# A nanobody against the charged face of an Eikenella barstar domain

A protein surface that mixes charged and oily side chains poses a chemical problem: a binder has to cover the hydrophobic parts without stripping water from polar groups and leaving them unpaired. The largely helical site on this barstar (barnase inhibitor) domain-containing protein from Eikenella is such a surface.

Target sequence: MSRFIRQTLIRPDTLAISVDLSRIKTPHSLMQRMQEAFELPAYFSGGLDSLNDCMRDLGWLPQREIHIAFCGLADLKQRRPKLFADIADCLELYRNYWHGNPQEHKIVRISIAD

Starting nanobody: EVQLVESGGGVVQPGGSLRLSCAASGFTFSDYAMHWVRQAPGKGPEWVSSIARTGRLTLYADSVKGRFTISRDNSKNTLYLQMNSLRPEDTALYYCARTKGGLFGPDPGPDGFDYSSQGTLVTVSS

A model of the two together, with the target as the first chain:
């Protein structure tokens, strides 16, 4: 696990995932960090559409609650403003998706920091 | 002061169309994801659709997917909902809402809106 990623079982049924998006130089590196952080399945193609499908599923993670914290977005904004805009849109809508489409078997909470 | 003022509701027959608008003021509209929510008589609020700050990414409830289209014009500070193929079960008070806390911050939870409009009634009946 990269130093930019931490996964912690805070309770038997609750997984905390921290993802630091700083020091990303390319869209490919962004997608690799996401793939590693969330253990994205083999069908993940490495594109934003595939990422969006995966982040609205998370069913391969066995815990009922997933607490996700993204940080380092100020660095990403400065280094890659267009990439920042794309991923920030995605992260915000993942957060809203999990509120608007609650699933009885999965609770996902997302915080987003600079 | 944050204000959201919606318009475009009315009475239509099944299969008809309506377009709702939501005019925003008192904040930087382009910094916020926006939402449409509806509330049928005697029921709780139901999320309908969301749109990202830039307008490039949209999400829909399964019940409206393929029939409704959310959009925004950041130069006019206006949010839209195009509703096609309307059904009697779409009858509700429709309001627009702003995401609580903006992009950055902790997850706001199920009460994730800090400002909403008063609502405009959409009635679908023959």
């Amino acid at each position: 696990m990269s130093r930019f990623i931490r996964q912690t079982l805070i309770r038997p049924d609750t997984l905390a995932i921290s993802v630091d998006l700083s020091r990303i130089k390319t869209p490919h590196s962004l997608m690799q960090r996401m793939q590693e952080a969330f253990e994205l399945p083999a069908y993940f193609s490495g594109g934003l559409d595939s990422l969006n499908d995966c982040m609205r599923d998370l069913g391969w993670l066995p815990q009922r609650e997933i607490h996700i914290a993204f940080c380092g977005l100020a660095d990403l904004k400065q280094r890659r403003p267009k990439l920042f805009a794309d991923i920030a849109d995605c992260l915000e809508l993942y957060r809203n998706y999990w509120h608007g489409n609650p699933q009885e078997h999965k609770i996902v909470r997302i915080s987003i920091a600079d | 002061e944050v204000q959201l003022v919606e318009s475009g509701g009315g009475v239509v027959q099944p299969g008809g169309s309506l377009r709702l608008s939501c005019a925003a003021s008192g904040f930087t509209f382009s910094d916020y994801a926006m939402h449409w929510v509806r509330q049928a008589p005697g029921k709780g609020p139901e999320w309908v659709s969301s749109i990202a700050r830039t307008g490039r990414l949209t999400l829909y409830a399964d019940s409206v997917k393929g029939r409704f289209t959310i959009s925004r014009d950041n130069s006019k500070n206006t949010l839209y909902l195009q509703m096609n193929s309307l059904r009697p079960e779409d009858t509700a008070l429709y309001y627009c809402a702003r995401t609580k806390g903006g992009l950055f911050g902790p997850d706001p939870g199920p009460d994730g809106f800090d400002y909403s409009s008063q609502g405009t009634l959409v009635t679908v009946s023959s």

Every structure and every effect on binding here came from computation rather than experiment. Residues are numbered sequentially along each chain, without an antibody numbering scheme.

In the starting model, the nanobody's second binding loop, CDR2, lay against target residues D86, D89, C90 and L93. Its long third loop, CDR3, reached across the target's R95 toward I112. Each round tested a substitution in the running best, initially the starting design.

## CDR2 and CDR3 against helix and strand

In simulations of the complex, the A52I variant was predicted to bind less favorably than the running best. The binder's A52 had rested against target D89 and L93, whereas the variant could not be placed reliably. A branched isoleucine may have been too large for a space that suited a methyl group, and alanine stayed.

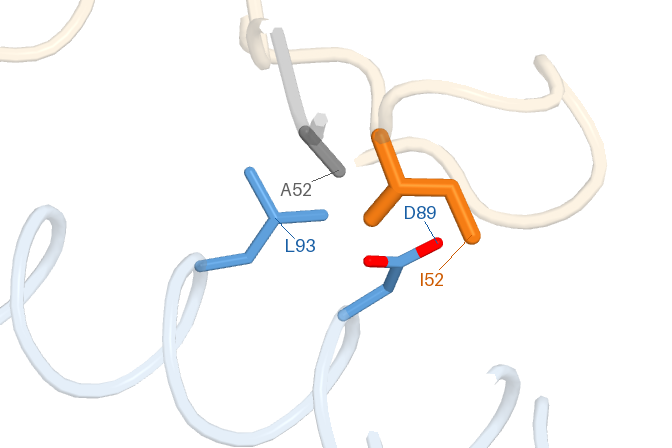
A52I beside target D89 and L93, with the old side chain gray, the new one orange and target residues blue. Here and below, any dashes link polar atoms that lie close in one sampled model; the text goes by what most predictions agree on, which may be fewer bonds.

After L103N, the predicted affinity was lower. This CDR3 leucine had nestled against target A88, E92 and I112 while its backbone hydrogen-bonded to R95. The variant gave no dependable structure, but a polar amide is plausibly a poor substitute for that hydrophobic packing. Leucine was retained.

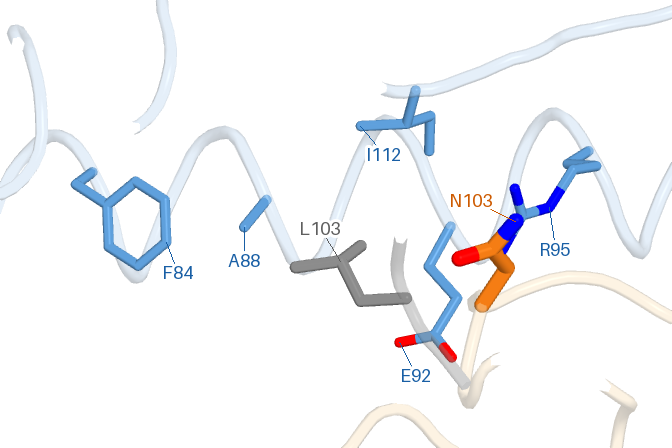
L103N laid onto the earlier design's pose, with target F84, A88, E92, R95 and I112.

Introduced into the running best, G109I produced a loss in computed binding and was dropped. The glycine's backbone had hydrogen-bonded to target H99. Isoleucine adds bulk and restricts backbone angles, and either could have disturbed the loop, although the variant's placement was too uncertain to tell.

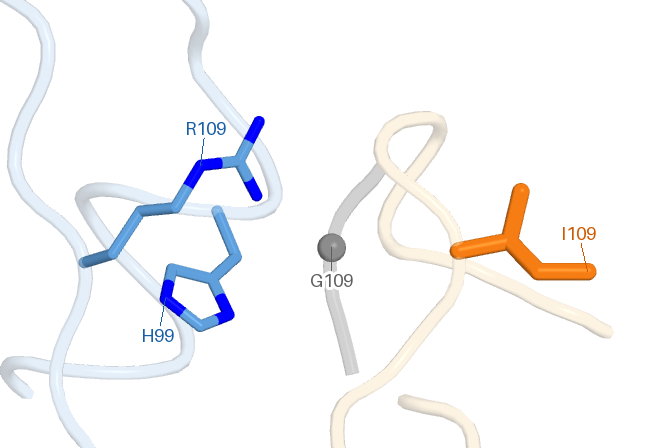
G109I with target H99 and R109.

The G105P variant was predicted to bind less favorably than the running best. The binder's G105 had made a main-chain hydrogen bond with the backbone of target I112. Proline lacks an amide hydrogen and stiffens the chain, so it may have hindered that pairing. No trustworthy pose emerged to check this, and glycine remained.

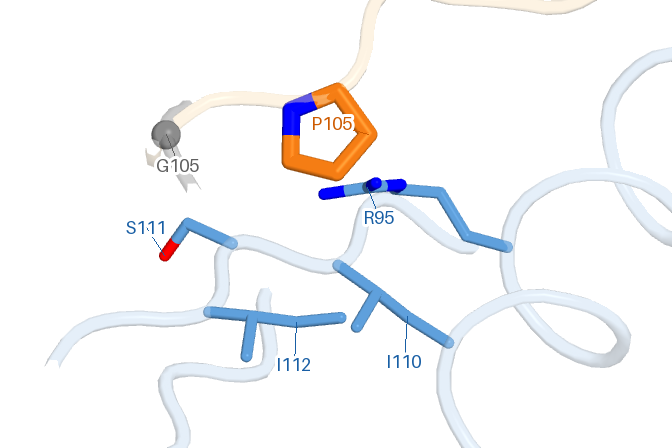
G105P laid onto the earlier design's pose, with target R95, I110, S111 and I112.

With P106I, the expected affinity fell, leaving the starting design in place. The proline had only grazed target R95, I110 and S111, and the variant had no well-defined binding mode. Contacts did not explain the loss; perhaps the ring helped shape CDR3.

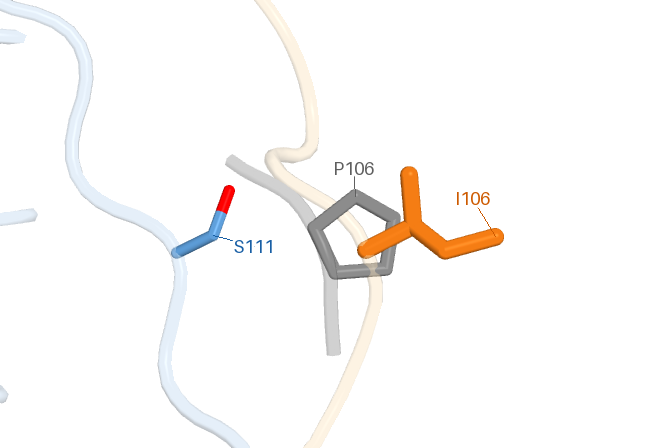
P106I next to target S111.

## CDR2 at the aspartate pair

L57N produced a large gain in predicted binding and became the running best. Leucine had leaned on target C90 and L93. Asparagine kept the C90 contact, lay against D89 and hydrogen-bonded to both D86 and D89, suggesting that a small amide suited this acidic edge better than a hydrocarbon.

The surroundings shifted too. The binder's W47 exchanged target G100 for R56 and Y97, its L59 exchanged target Y97 for N52, and its R53 lost a salt bridge to target D89. The benefit may therefore have extended beyond the new hydrogen bonds.

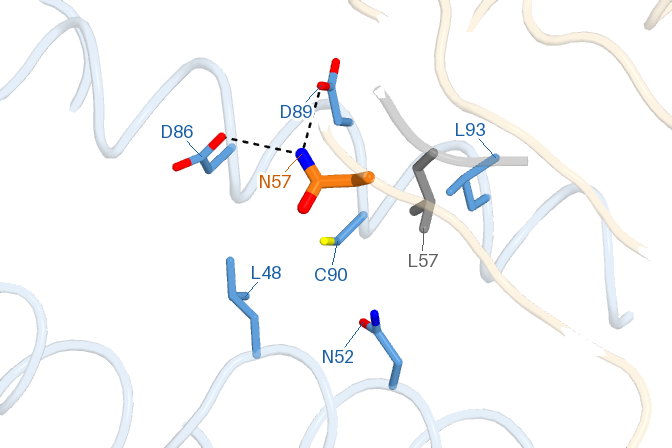
L57N among target L48, N52, D86, D89, C90 and L93.

In simulations, the N57K variant was predicted to bind far less favorably than the running best. Lysine formed a salt bridge with target D86 and touched D89 and C90, but asparagine's hydrogen bonds disappeared. The binder's L59 also lost target Y94, and its L103 lost L91 and E92. A complementary charge apparently could not make up for a poorer fit.

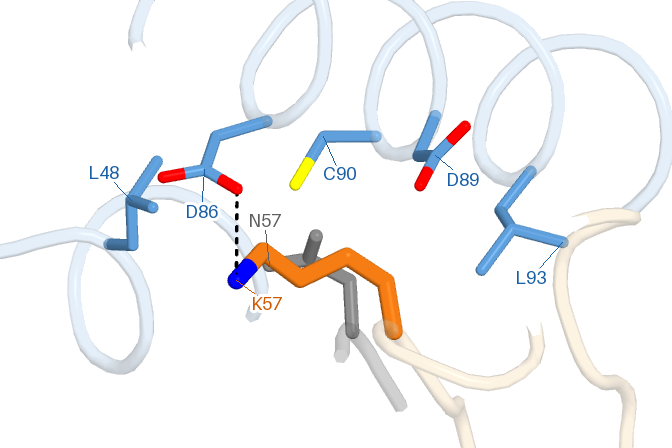
N57K with target L48, D86, D89, C90 and L93.

After T54R, the computed affinity was about the same, so threonine stayed. It had hydrogen-bonded to target D89, whereas arginine touched A85 and formed salt bridges with D86 and D89. Meanwhile, the binder's N57 lost its bonds to those aspartates, as though the two side chains competed for the same partners.

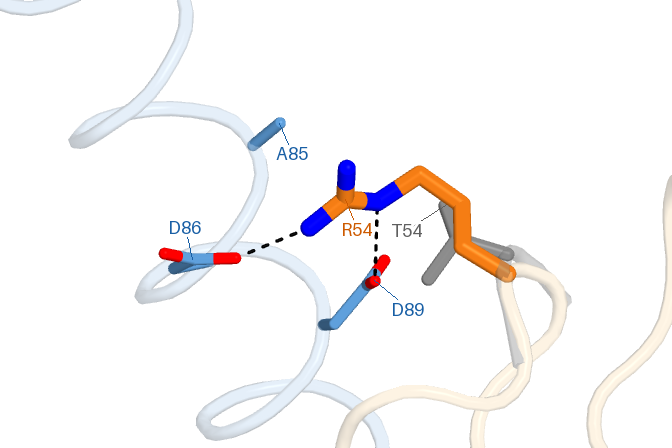
T54R with target A85, D86 and D89.

Placed in the running best, N57R caused a large loss in modelled binding. Like lysine, arginine replaced the amide's hydrogen bonds with a salt bridge to target D86, while contacts with target Y94 and L91 vanished elsewhere. Long, positive side chains seemed ill-suited here, and asparagine was kept.

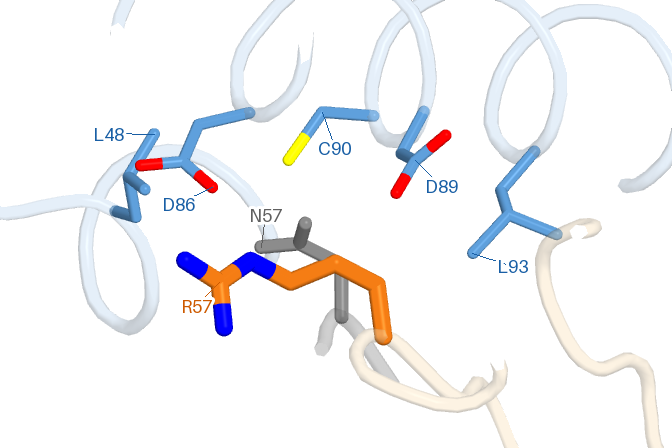
N57R with target L48, D86, D89, C90 and L93.

## The bases of the loops

The T99A variant was expected to bind about as favorably as the running best and was not adopted. Threonine had hydrogen-bonded to target N96, which alanine hardly reached. New contacts farther along CDR3, with target R95 and H99, may have compensated, or the original bond may have contributed little.

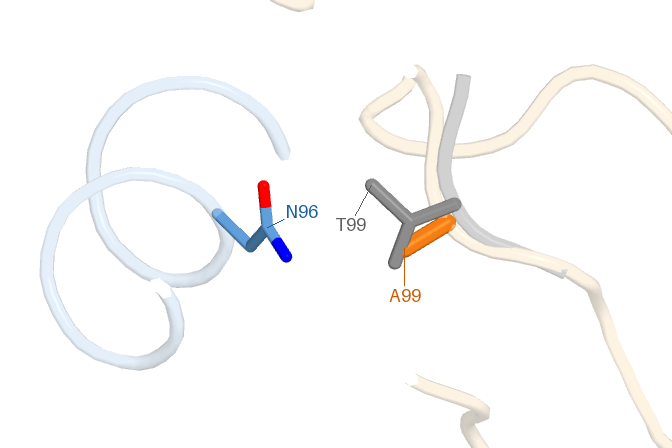
T99A beside target N96.

After S50R, the predicted affinity was far lower. Serine had only brushed target L93, and the variant could not be positioned with confidence. Arginine may have crowded the base of CDR2, since a lightly contacting residue need not have spare room around it. Serine stayed.

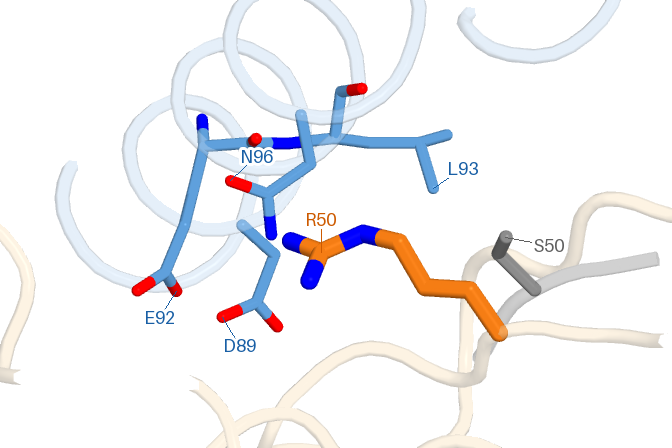
S50R with target D89, E92, L93 and N96.

## The flank of CDR2

R56M in the binder produced a large loss in computed binding and was discarded. Arginine had formed a salt bridge with target D86, while neutral methionine found no lasting partner. The neighbouring binder residue N57 also turned from the aspartates toward target N52 and L93. Losing the charge pair was the likeliest cost.

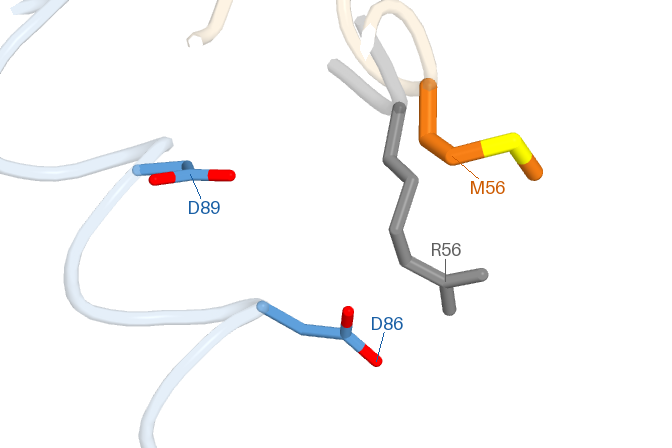
The binder's R56M substitution with target D86 and D89.

In the modelled complex, the L59N variant was predicted to bind far less favorably than the running best. Leucine had spanned target N52, R56, L93 and Y94, of which asparagine retained only R56 and L93. The exchange that helped at binder position 57 thus seemed to remove useful hydrophobic coverage here, and leucine remained.

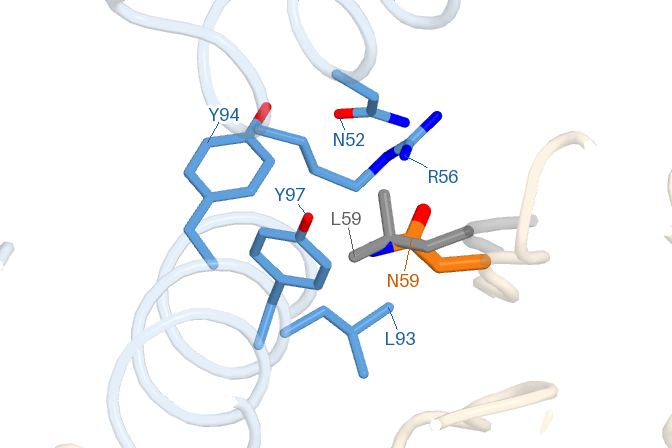
L59N with target N52, R56, L93, Y94 and Y97.

## Loop residues along the target helix

Following D107R, the expected affinity was essentially unchanged, and aspartate was kept. It had hydrogen-bonded to target H99, whereas arginine made no persistent contact. Tolerance of a charge reversal suggested that this side chain contributed little in that design.

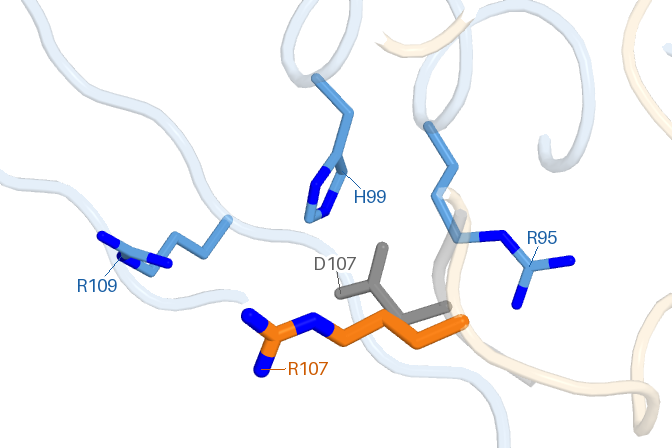
D107R with target R95, H99 and R109.

Introduced into the running best, R53Y brought a large drop in predicted binding. Arginine had by now paired with target E92, but tyrosine only skimmed D89 and E92. The binder's R56 also switched from target D86 to D89, and its N57 lost the D86 hydrogen bond. An aromatic ring apparently could not replace the salt bridge.

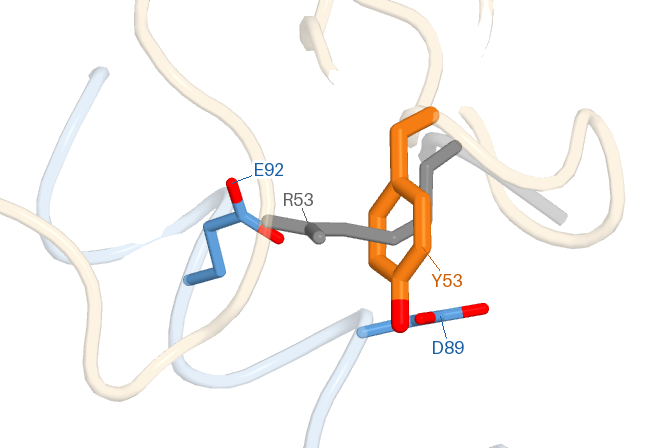
R53Y with target D89 and E92.

In simulations, the R53S variant was predicted to bind less favorably than the running best. Serine scarcely reached target E92, and the binder's R56 again moved to target D89. With both a small and a large neutral residue falling short, positive charge was probably what mattered, and arginine stayed.

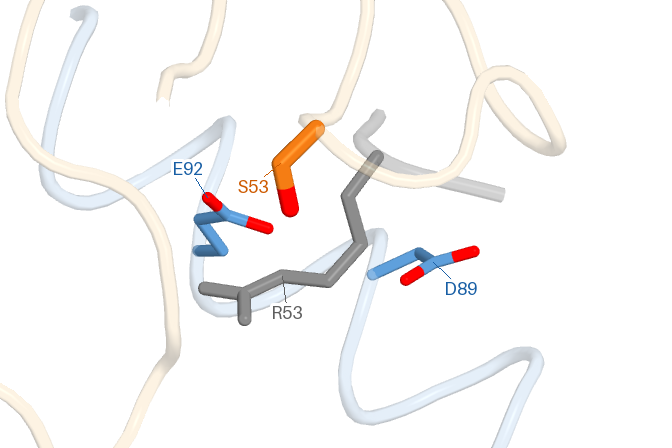
R53S with target D89 and E92.

After P108Y, the computed affinity was about the same. Proline had made only glancing contact with target R95, and tyrosine found no stable partner, so the larger ring seemed to add nothing to the interface. Proline was retained.

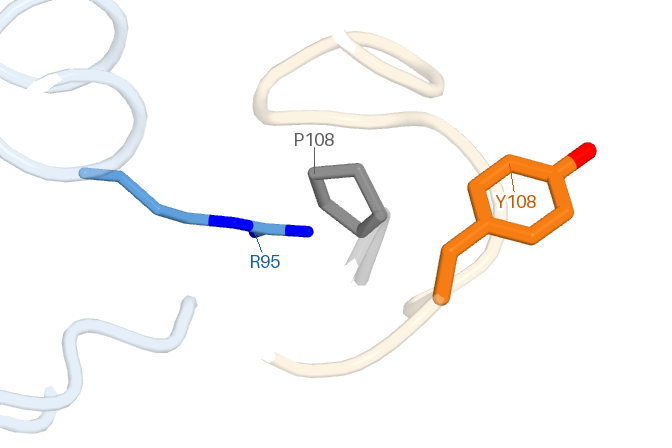
P108Y near target R95.

## The strand leaving CDR2

T58A produced a gain in predicted binding and was carried forward. Threonine had lightly touched target N52 and L93; with alanine, the backbone hydrogen-bonded to N52. The binder's N57 left the aspartates, hydrogen-bonded to target N52 and settled against L48 and L93.

Trimming the branched side chain may have let this strand sit closer to the target. N57 had made a similar move in the R56M variant, so that rearrangement alone did not ensure a better result.

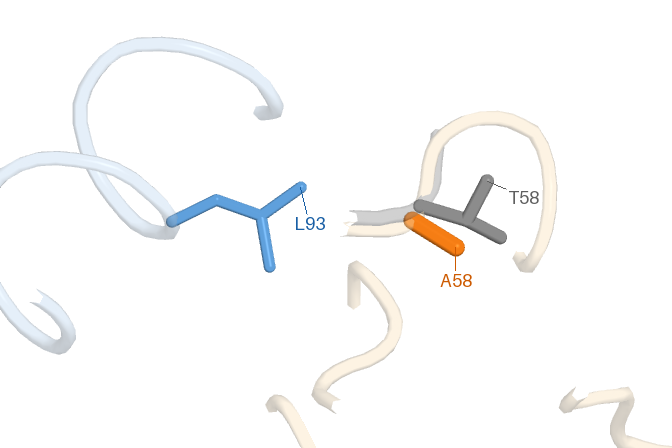
T58A beside target L93.

## The assembled interface

The overall best design combined L57N and T58A. Its predicted binding was far better than that of the start, and its interface was modelled with confidence.

Final nanobody: EVQLVESGGGVVQPGGSLRLSCAASGFTFSDYAMHWVRQAPGKGPEWVSSIARTGRNALYADSVKGRFTISRDNSKNTLYLQMNSLRPEDTALYYCARTKGGLFGPDPGPDGFDYSSQGTLVTVSS

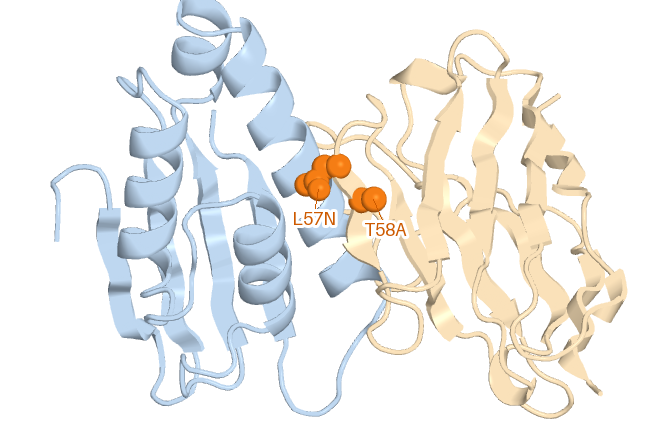
The final complex, with the target pale blue, the binder pale orange and the side chains that differ from the start as orange spheres.

## What this target wants

The predictions favor arginines at binder positions 53 and 56, paired with target E92 and D86. Beside them, they favor a compact, neutral amide at 57, alanine at 58 with its backbone reaching target N52, and a hydrophobic leucine at 59. In CDR3, they favor leucine at 103 against target A88, L91 and I112, along with the original G105, P106 and G109, which may set the loop's shape.

The final model also drew on aromatic packing from the binder's W47 and F104, and on salt bridges from its D62 and K65 to target R56 and D53, respectively, although none of these positions was varied. Binder positions 54, 99, 107 and 108 each tolerated the replacement tried, with no clear benefit.

The predictions argue against bulk at binder positions 50 and 52, long positive side chains at 57, neutral replacements at 53 and 56, and polar amides in place of the leucines at 59 and 103. Even beside the target's aspartates, they favor preserving the existing charge pairs over adding new ones that displace other contacts.